Student: What are we starting from, and how does it sit?

The target, a bacterial DUF4878 domain-containing protein: MKTRGLISRQVGSYGAATVLSVLTLAVFAYSKDTGPESTVRRYHQSIIDGEISDLAKVTIGTDGAQEQLRMIVTGALRQSEGVTLGRVRQDGREAYADVVYVLPGGRGMTTLRFMVRKPNLKWKIDSEGTLRLLSRMNQFE

The starting minibinder: QTETIEISKEELQTIADLFRKANGEDPDARIVKATAEARKSKKGTAYYAFFILEKNGEETAWWLIKRRPQ

In silico complex, binder last:
Amino acid sequence: MKTRGLISRQVGSYGAATVLSVLTLAVFAYSKDTGPESTVRRYHQSIIDGEISDLAKVTIGTDGAQEQLRMIVTGALRQSEGVTLGRVRQDGREAYADVVYVLPGGRGMTTLRFMVRKPNLKWKIDSEGTLRLLSRMNQFE
Amino acid sequence: QTETIEISKEELQTIADLFRKANGEDPDARIVKATAEARKSKKGTAYYAFFILEKNGEETAWWLIKRRPQ
């Protein structure tokens, strides 16, 4: 549940301030594991780590839509030095989460907006909805 | 499948710099907490970071993943 290595690094550097920082981040990590922010994080983490079975646990939609989105994100990740959460807007059981892909060498960044839904107890990326958002942004694809 | 590796303060600072670049250099927002770990998987090493930003007295939580190209 908690991130490994977090505590040993922080404590080994600076005493009480380091300990307080670790506790704050542990509470944040725990509280964010169930939201749309965590869903998009796990999606990207699964691709980066090569855990395809974990990918299916956080997406919905047709197999074709899921595959197409995975190919798009994989391409974005291959060209990026890092990926981070952007703005999130949640309205009930639906959310839009921006994910920012940072290009190396100051070449700028690209933002993709993910549609995330909670059809039952867990948040999942709506692959078809996300692809529709991408099509509206890029009418010449 | 994945292994967690300790990271240095210098590596954490580099990751924090990347986060600030990606989320804008908003003068009204600052990172008040940061932590990260490196995870080694069959696809290579990636850094997984979490940040708390403070803006106008409100704290919000963010994540970042940094890959090593290979």

Tutor: The binder's fourth strand pairs with the target's strand at Val83 and Leu85, while its sheet covers target helices around Phe28, Arg41 and Gln45. All structures and binding effects here are computed, not measured. The starting design is our first template, and replacements are always in the binder.

Student: What about lysine 43 to asparagine with alanine 61 to serine?

Tutor: The lysine rests on target Asp49 and Gly50, the alanine on Phe28 and Lys32. Predicted affinity decreases sharply. No reliable pose emerges, so the cause is unclear.

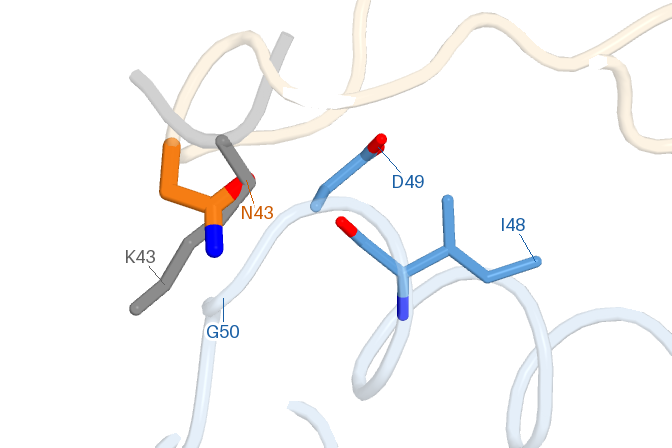
Lysine 43 to asparagine, overlaid on the earlier pose near Ile48, Asp49 and Gly50, with old side chain gray, new orange and target blue. In every panel, a dashed line is a polar contact in that particular model; only those that persist from model to model count as bonds in the text.

Student: And those two plus tryptophan 62 to serine?

Tutor: The tryptophan lies against target Leu85 and Gly86. This mutant outperforms in silico and becomes the template. The pose shifts, and binder Asn43 hydrogen-bonds to the target's Ile48 backbone. Only Ser62 distinguishes it from the previous mutant, so shedding bulk there may let the sheet settle.

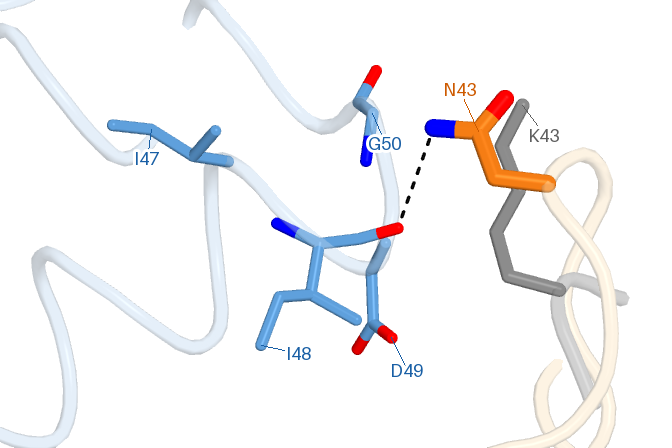
Lysine 43 to asparagine beside target Ile48, Asp49 and Gly50.

Student: Arginine 30 to methionine, phenylalanine 51 to lysine and isoleucine 52 to valine?

Tutor: The arginine has no steady partner, the phenylalanine grazes target Phe28, and the isoleucine contacts Thr24 and Phe28. The mutant is a much poorer predicted binder, without a dependable pose. Losing hydrophobic bulk might unsettle the sheet.

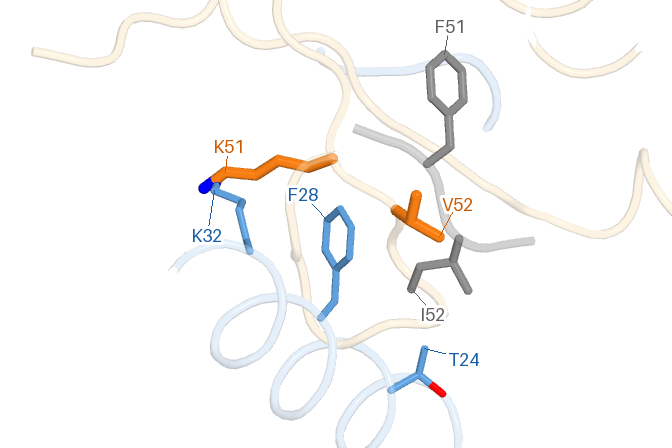
Isoleucine 52 to valine and phenylalanine 51 to lysine, overlaid on the earlier pose near target Thr24 and Phe28.

Student: Tyrosine 48 to leucine with threonine 60 to serine?

Tutor: The tyrosine touches target Gln45 and hydrogen-bonds to Asp49; the threonine has no lasting contact. Predicted affinity is essentially unchanged, so the template stays. The pose shifts and the leucine loses that bond, but binder Arg39 gains a salt bridge to target Asp49, perhaps compensating.

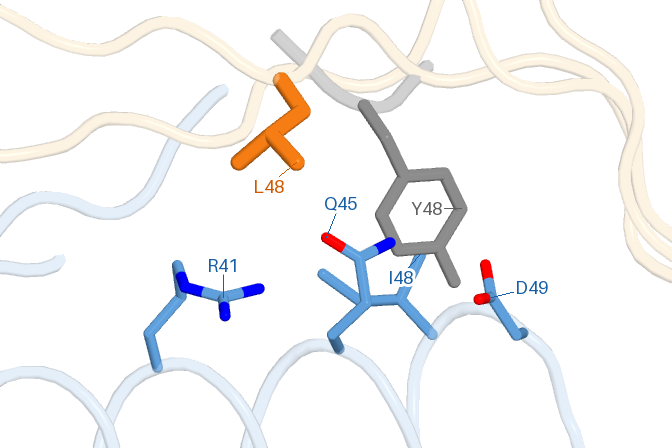
Tyrosine 48 to leucine near target Arg41, Gln45 and Asp49.

Student: Leucine 18 to tyrosine with glutamate 59 to leucine?

Tutor: The leucine sits against target Glu81 and Val102; the glutamate brushes Thr24. Predicted affinity increases, and both replacements enter the template. In a shifted pose, the tyrosine keeps both partners and hydrogen-bonds to target Glu81, while the new leucine reaches nonpolar Val27. Either could be responsible.

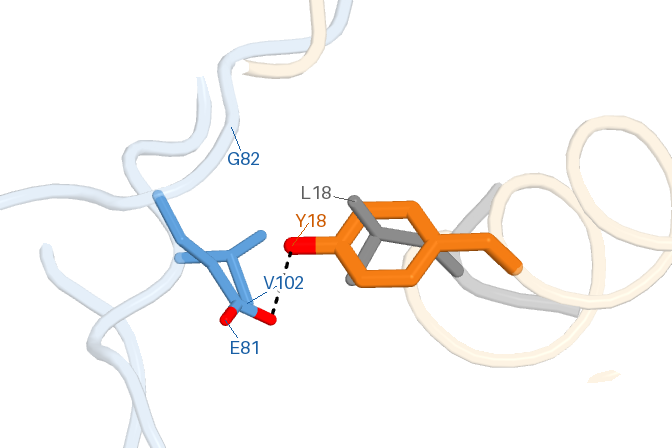
Leucine 18 to tyrosine beside target Glu81, Gly82 and Val102.

Student: Alanine 22 to serine with leucine 64 to aspartate?

Tutor: The alanine skims target Thr84, Val102 and Met109; the leucine leans on Thr84. This mutant underperforms badly in silico. The aspartate still meets that threonine, but binder Tyr18 loses its packing. Added polarity probably suits this largely nonpolar face poorly.

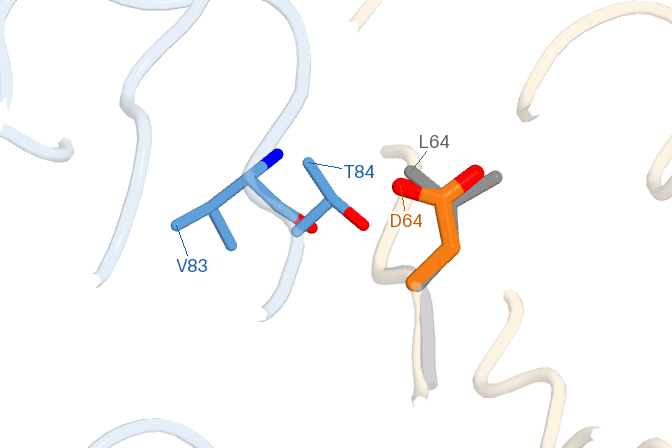
Leucine 64 to aspartate beside target Val83 and Thr84.

Student: Lysine 21 to arginine, serine 41 to threonine and leucine 64 to methionine?

Tutor: They lie, respectively, loosely against target Met109, on Asp49 and on Thr84. The result is a poorer predicted binder. Those contacts persist, but binder Lys42 releases target Gly50, possibly because the branched threonine disturbs their shared loop.

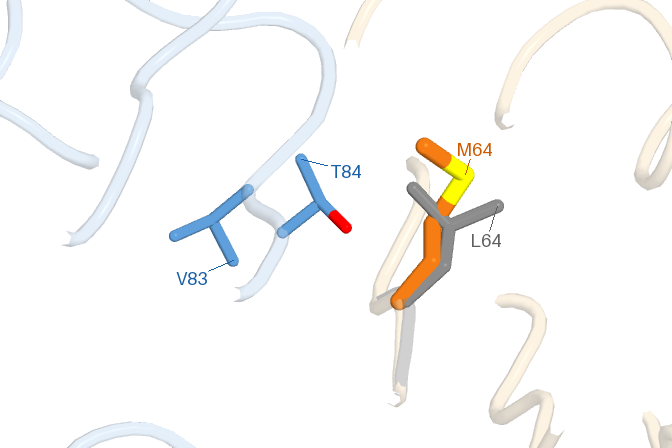
Leucine 64 to methionine beside target Val83 and Thr84.

Student: Arginine 39 to tyrosine with tryptophan 63 to phenylalanine?

Tutor: The arginine lightly touches target Gln45 and Asp49. The tryptophan nestles among Val40, Arg41, Val83, Thr84 and Leu85, hydrogen-bonding to the Glu37 backbone. Predicted affinity decreases. Phenylalanine preserves the strand pairing but fills less space and lacks the ring nitrogen for that bond, a plausible though unisolated cause.

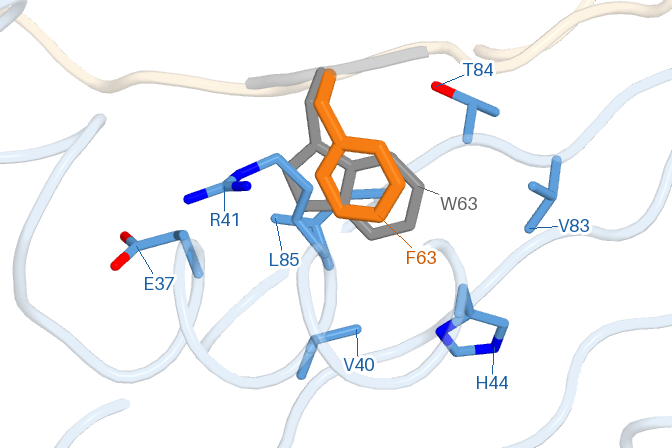
Tryptophan 63 to phenylalanine among target Glu37, Val40, Arg41 and Leu85.

Student: Serine 41 to aspartate, phenylalanine 50 to tyrosine and leucine 64 to serine?

Tutor: The serine meets target Asp49, the phenylalanine Phe28, Lys32 and Arg41, and the leucine Thr84. In silico, the mutant underperforms by a wide margin. The latter two positions keep their partners, but the aspartate leaves target Asp49, and nearby hydrogen bonds disappear. Repulsion between like charges may contribute.

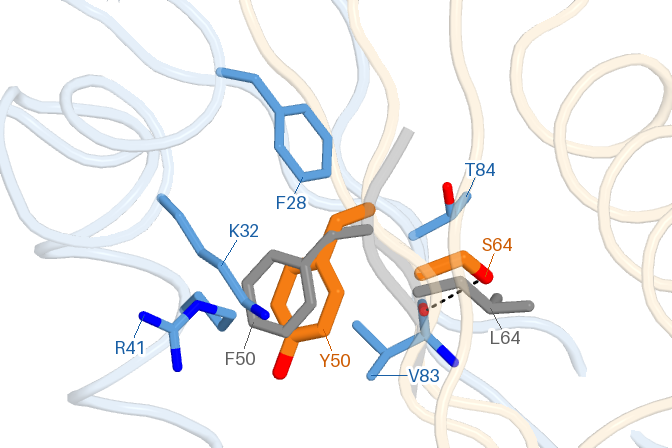
Phenylalanine 50 to tyrosine and leucine 64 to serine near target Phe28, Arg41 and Thr84.

Student: Asparagine 43 to leucine with arginine 67 to tyrosine?

Tutor: The asparagine hydrogen-bonds to the target's Ile48 backbone, the arginine to the backbone at Leu77, Ser80 and Glu81. Predicted affinity decreases. The tyrosine packs more broadly, but leucine's side chain cannot hydrogen-bond, and binder Lys42 also loses its bond to target Gly50. Loosening that loop may outweigh the extra packing.

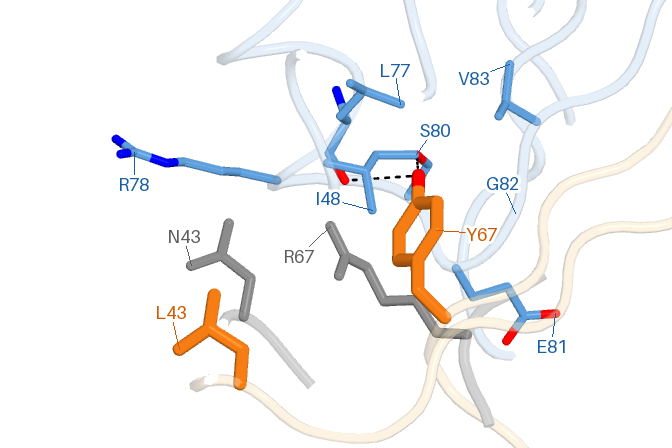
Arginine 67 to tyrosine and asparagine 43 to leucine near target Ile48, Leu77 and Glu81.

Student: Tyrosine 48 to leucine by itself?

Tutor: The tyrosine still touches target Gln45 and bonds to Asp49. This mutant is a better predicted binder and becomes the template. The leucine lies against target Arg41, and binder Arg39 settles onto Gln45, perhaps using the vacated space. The earlier neutral result involved another template and a second replacement, so context seems to matter.

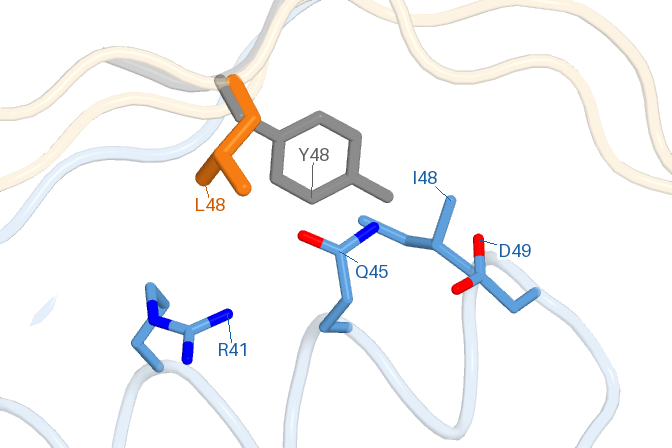
Tyrosine 48 to leucine beside target Arg41, Gln45 and Asp49.

Student: Tyrosine 18 to aspartate, lysine 42 to glutamine and isoleucine 65 to leucine?

Tutor: The tyrosine engages target Glu81, Gly82 and Val102, the lysine Gly50, and the isoleucine Gln45, Ile48 and Val83. The mutant underperforms in silico. The glutamine keeps a backbone bond and the leucine adds target His44, but the aspartate touches nothing steadily, plausibly being too short and repelled by Glu81.

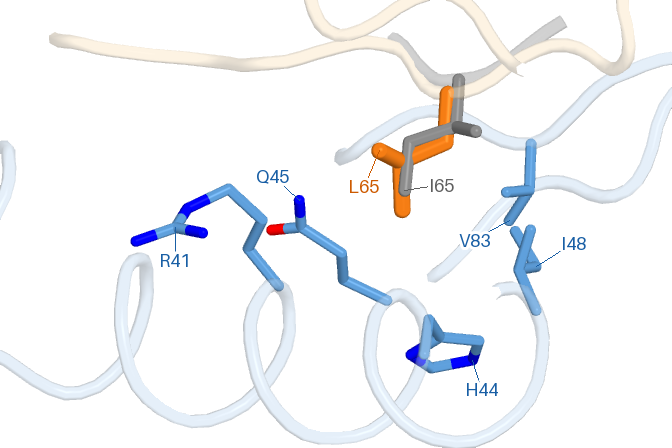
Isoleucine 65 to leucine among target His44, Gln45, Ile48 and Val83.

Student: Lysine 33 to glutamate, phenylalanine 51 to tyrosine and leucine 59 to lysine?

Tutor: The lysine covers target Leu25 and Phe28, the phenylalanine grazes Phe28, and the leucine now meets Thr24. Predicted affinity decreases greatly. The pose shifts, and positions 33 and 59 lose their packing, suggesting these new charges fit the hydrophobic helix poorly.

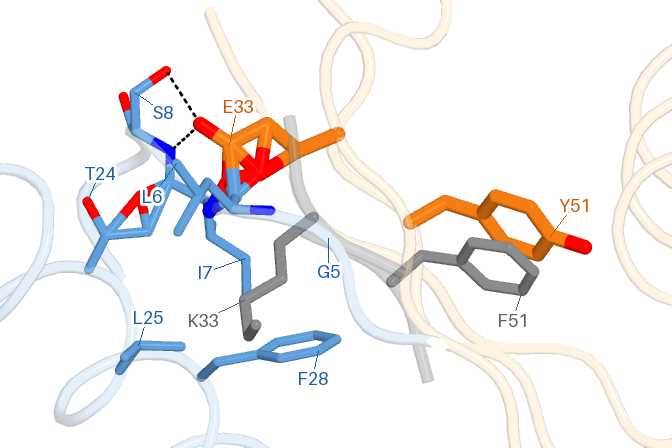
Lysine 33 to glutamate and phenylalanine 51 to tyrosine near target Thr24, Leu25 and Phe28.

Student: Alanine 22 to lysine, isoleucine 52 to leucine and glutamate 58 to tryptophan?

Tutor: The alanine skims the target's sheet, the isoleucine spans Thr24, Val27 and Phe28, and the glutamate has no steady partner. This is a far poorer predicted binder. The leucine retains only target Phe28, while the lysine reaches Met109 and contacts around Glu81 thin out. Crowding or mismatched shape could contribute.

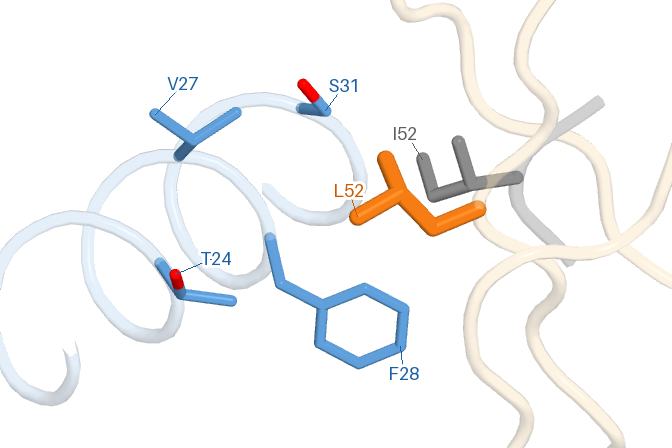
Isoleucine 52 to leucine beside target Thr24, Val27 and Phe28.

Student: Leucine 48 to tyrosine, glutamate 58 to methionine and lysine 66 to arginine?

Tutor: The leucine rests on target Arg41, the glutamate remains unengaged, and the lysine brushes Glu81 and Gly82. Predicted affinity decreases. The tyrosine regains its bond to target Asp49, but binder Arg39 stops packing against Gln45. That fits a preference for leucine, although the other replacements may matter.

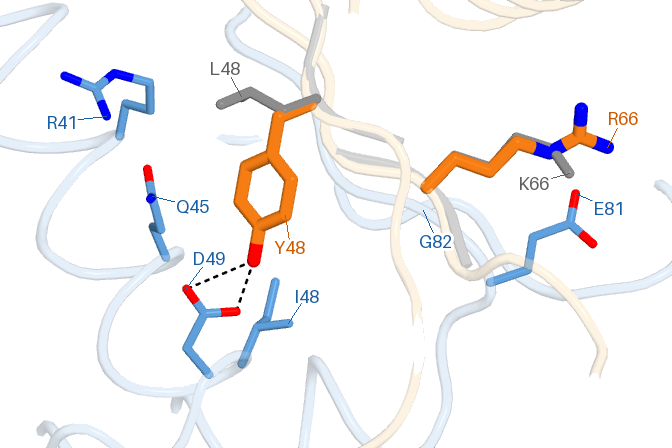
Leucine 48 to tyrosine and lysine 66 to arginine near target Gln45, Asp49 and Glu81.

Student: Glutamate 58 to threonine alone?

Tutor: The glutamate makes no consistent target contact. The mutant underperforms heavily in silico, adopting a different pose with the threonine against target Glu37. The template's contacts do not explain this; the glutamate might support the binder's shape or charge balance.

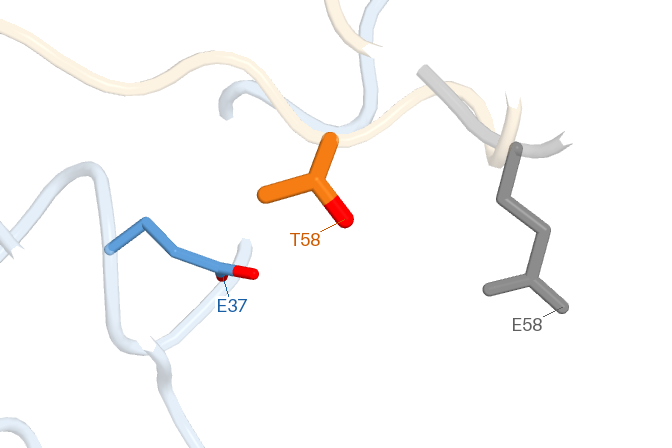
Glutamate 58 to threonine near target Glu37, with the old binder overlaid on the new pose.

Student: Tyrosine 18 to isoleucine with isoleucine 65 to leucine?

Tutor: The tyrosine bonds to target Glu81 and touches Gly82 and Val102; the isoleucine contacts Gln45, Ile48 and Val83. Predicted affinity decreases steeply. The leucine keeps its partners, but position 18 loses its hydrogen bond, and binder Arg67 no longer pairs with target Glu81. The strand's end may be fraying, though neither replacement is isolated.

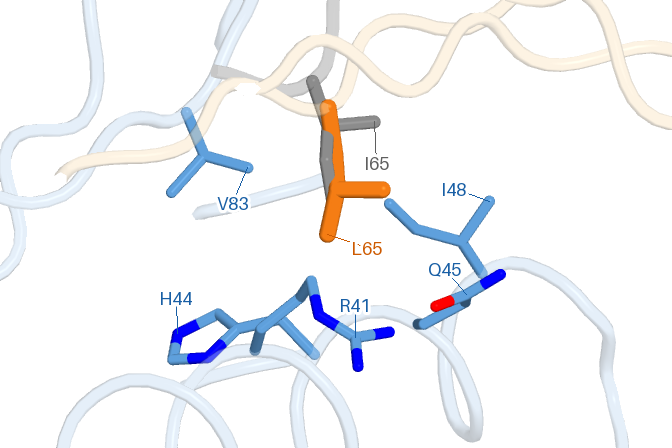
Isoleucine 65 to leucine near target His44, Gln45, Ile48 and Val83.

Student: Which design is best overall?

Tutor: The template carrying Tyr18, Asn43, Leu48, Leu59, Ser61 and Ser62. It is a far better predicted binder than the start, with a confidently modelled interface.

Its sequence: QTETIEISKEELQTIADYFRKANGEDPDARIVKATAEARKSKNGTAYLAFFILEKNGELTSSWLIKRRPQ

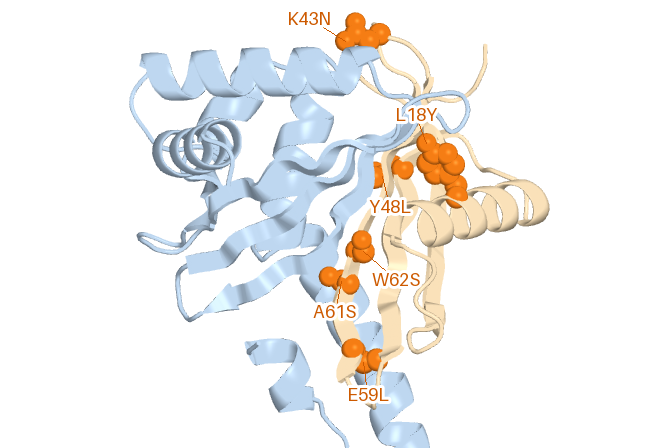
The final complex, target pale blue and binder pale orange, with side chains differing from the start as orange spheres.

Student: So what does this target want?

Tutor: The predictions favor strand pairing through binder positions 63, 65 and 67, with tryptophan at 63 filling the pocket by target Val40 and Leu85. They favor nonpolar Phe50, Ile52 and Leu59 against the helix bearing target Phe28, leucine at 48 and 64, and a small serine at 62. At the edges, binder Tyr18, Asn43 and Arg67 supply hydrogen bonds.

They argue against acidic side chains facing target Asp49 or Glu81, new charges on the hydrophobic patches, and replacing binder Glu58 despite its lack of contacts. Most replacements come in groups, so these preferences for individual positions remain tentative.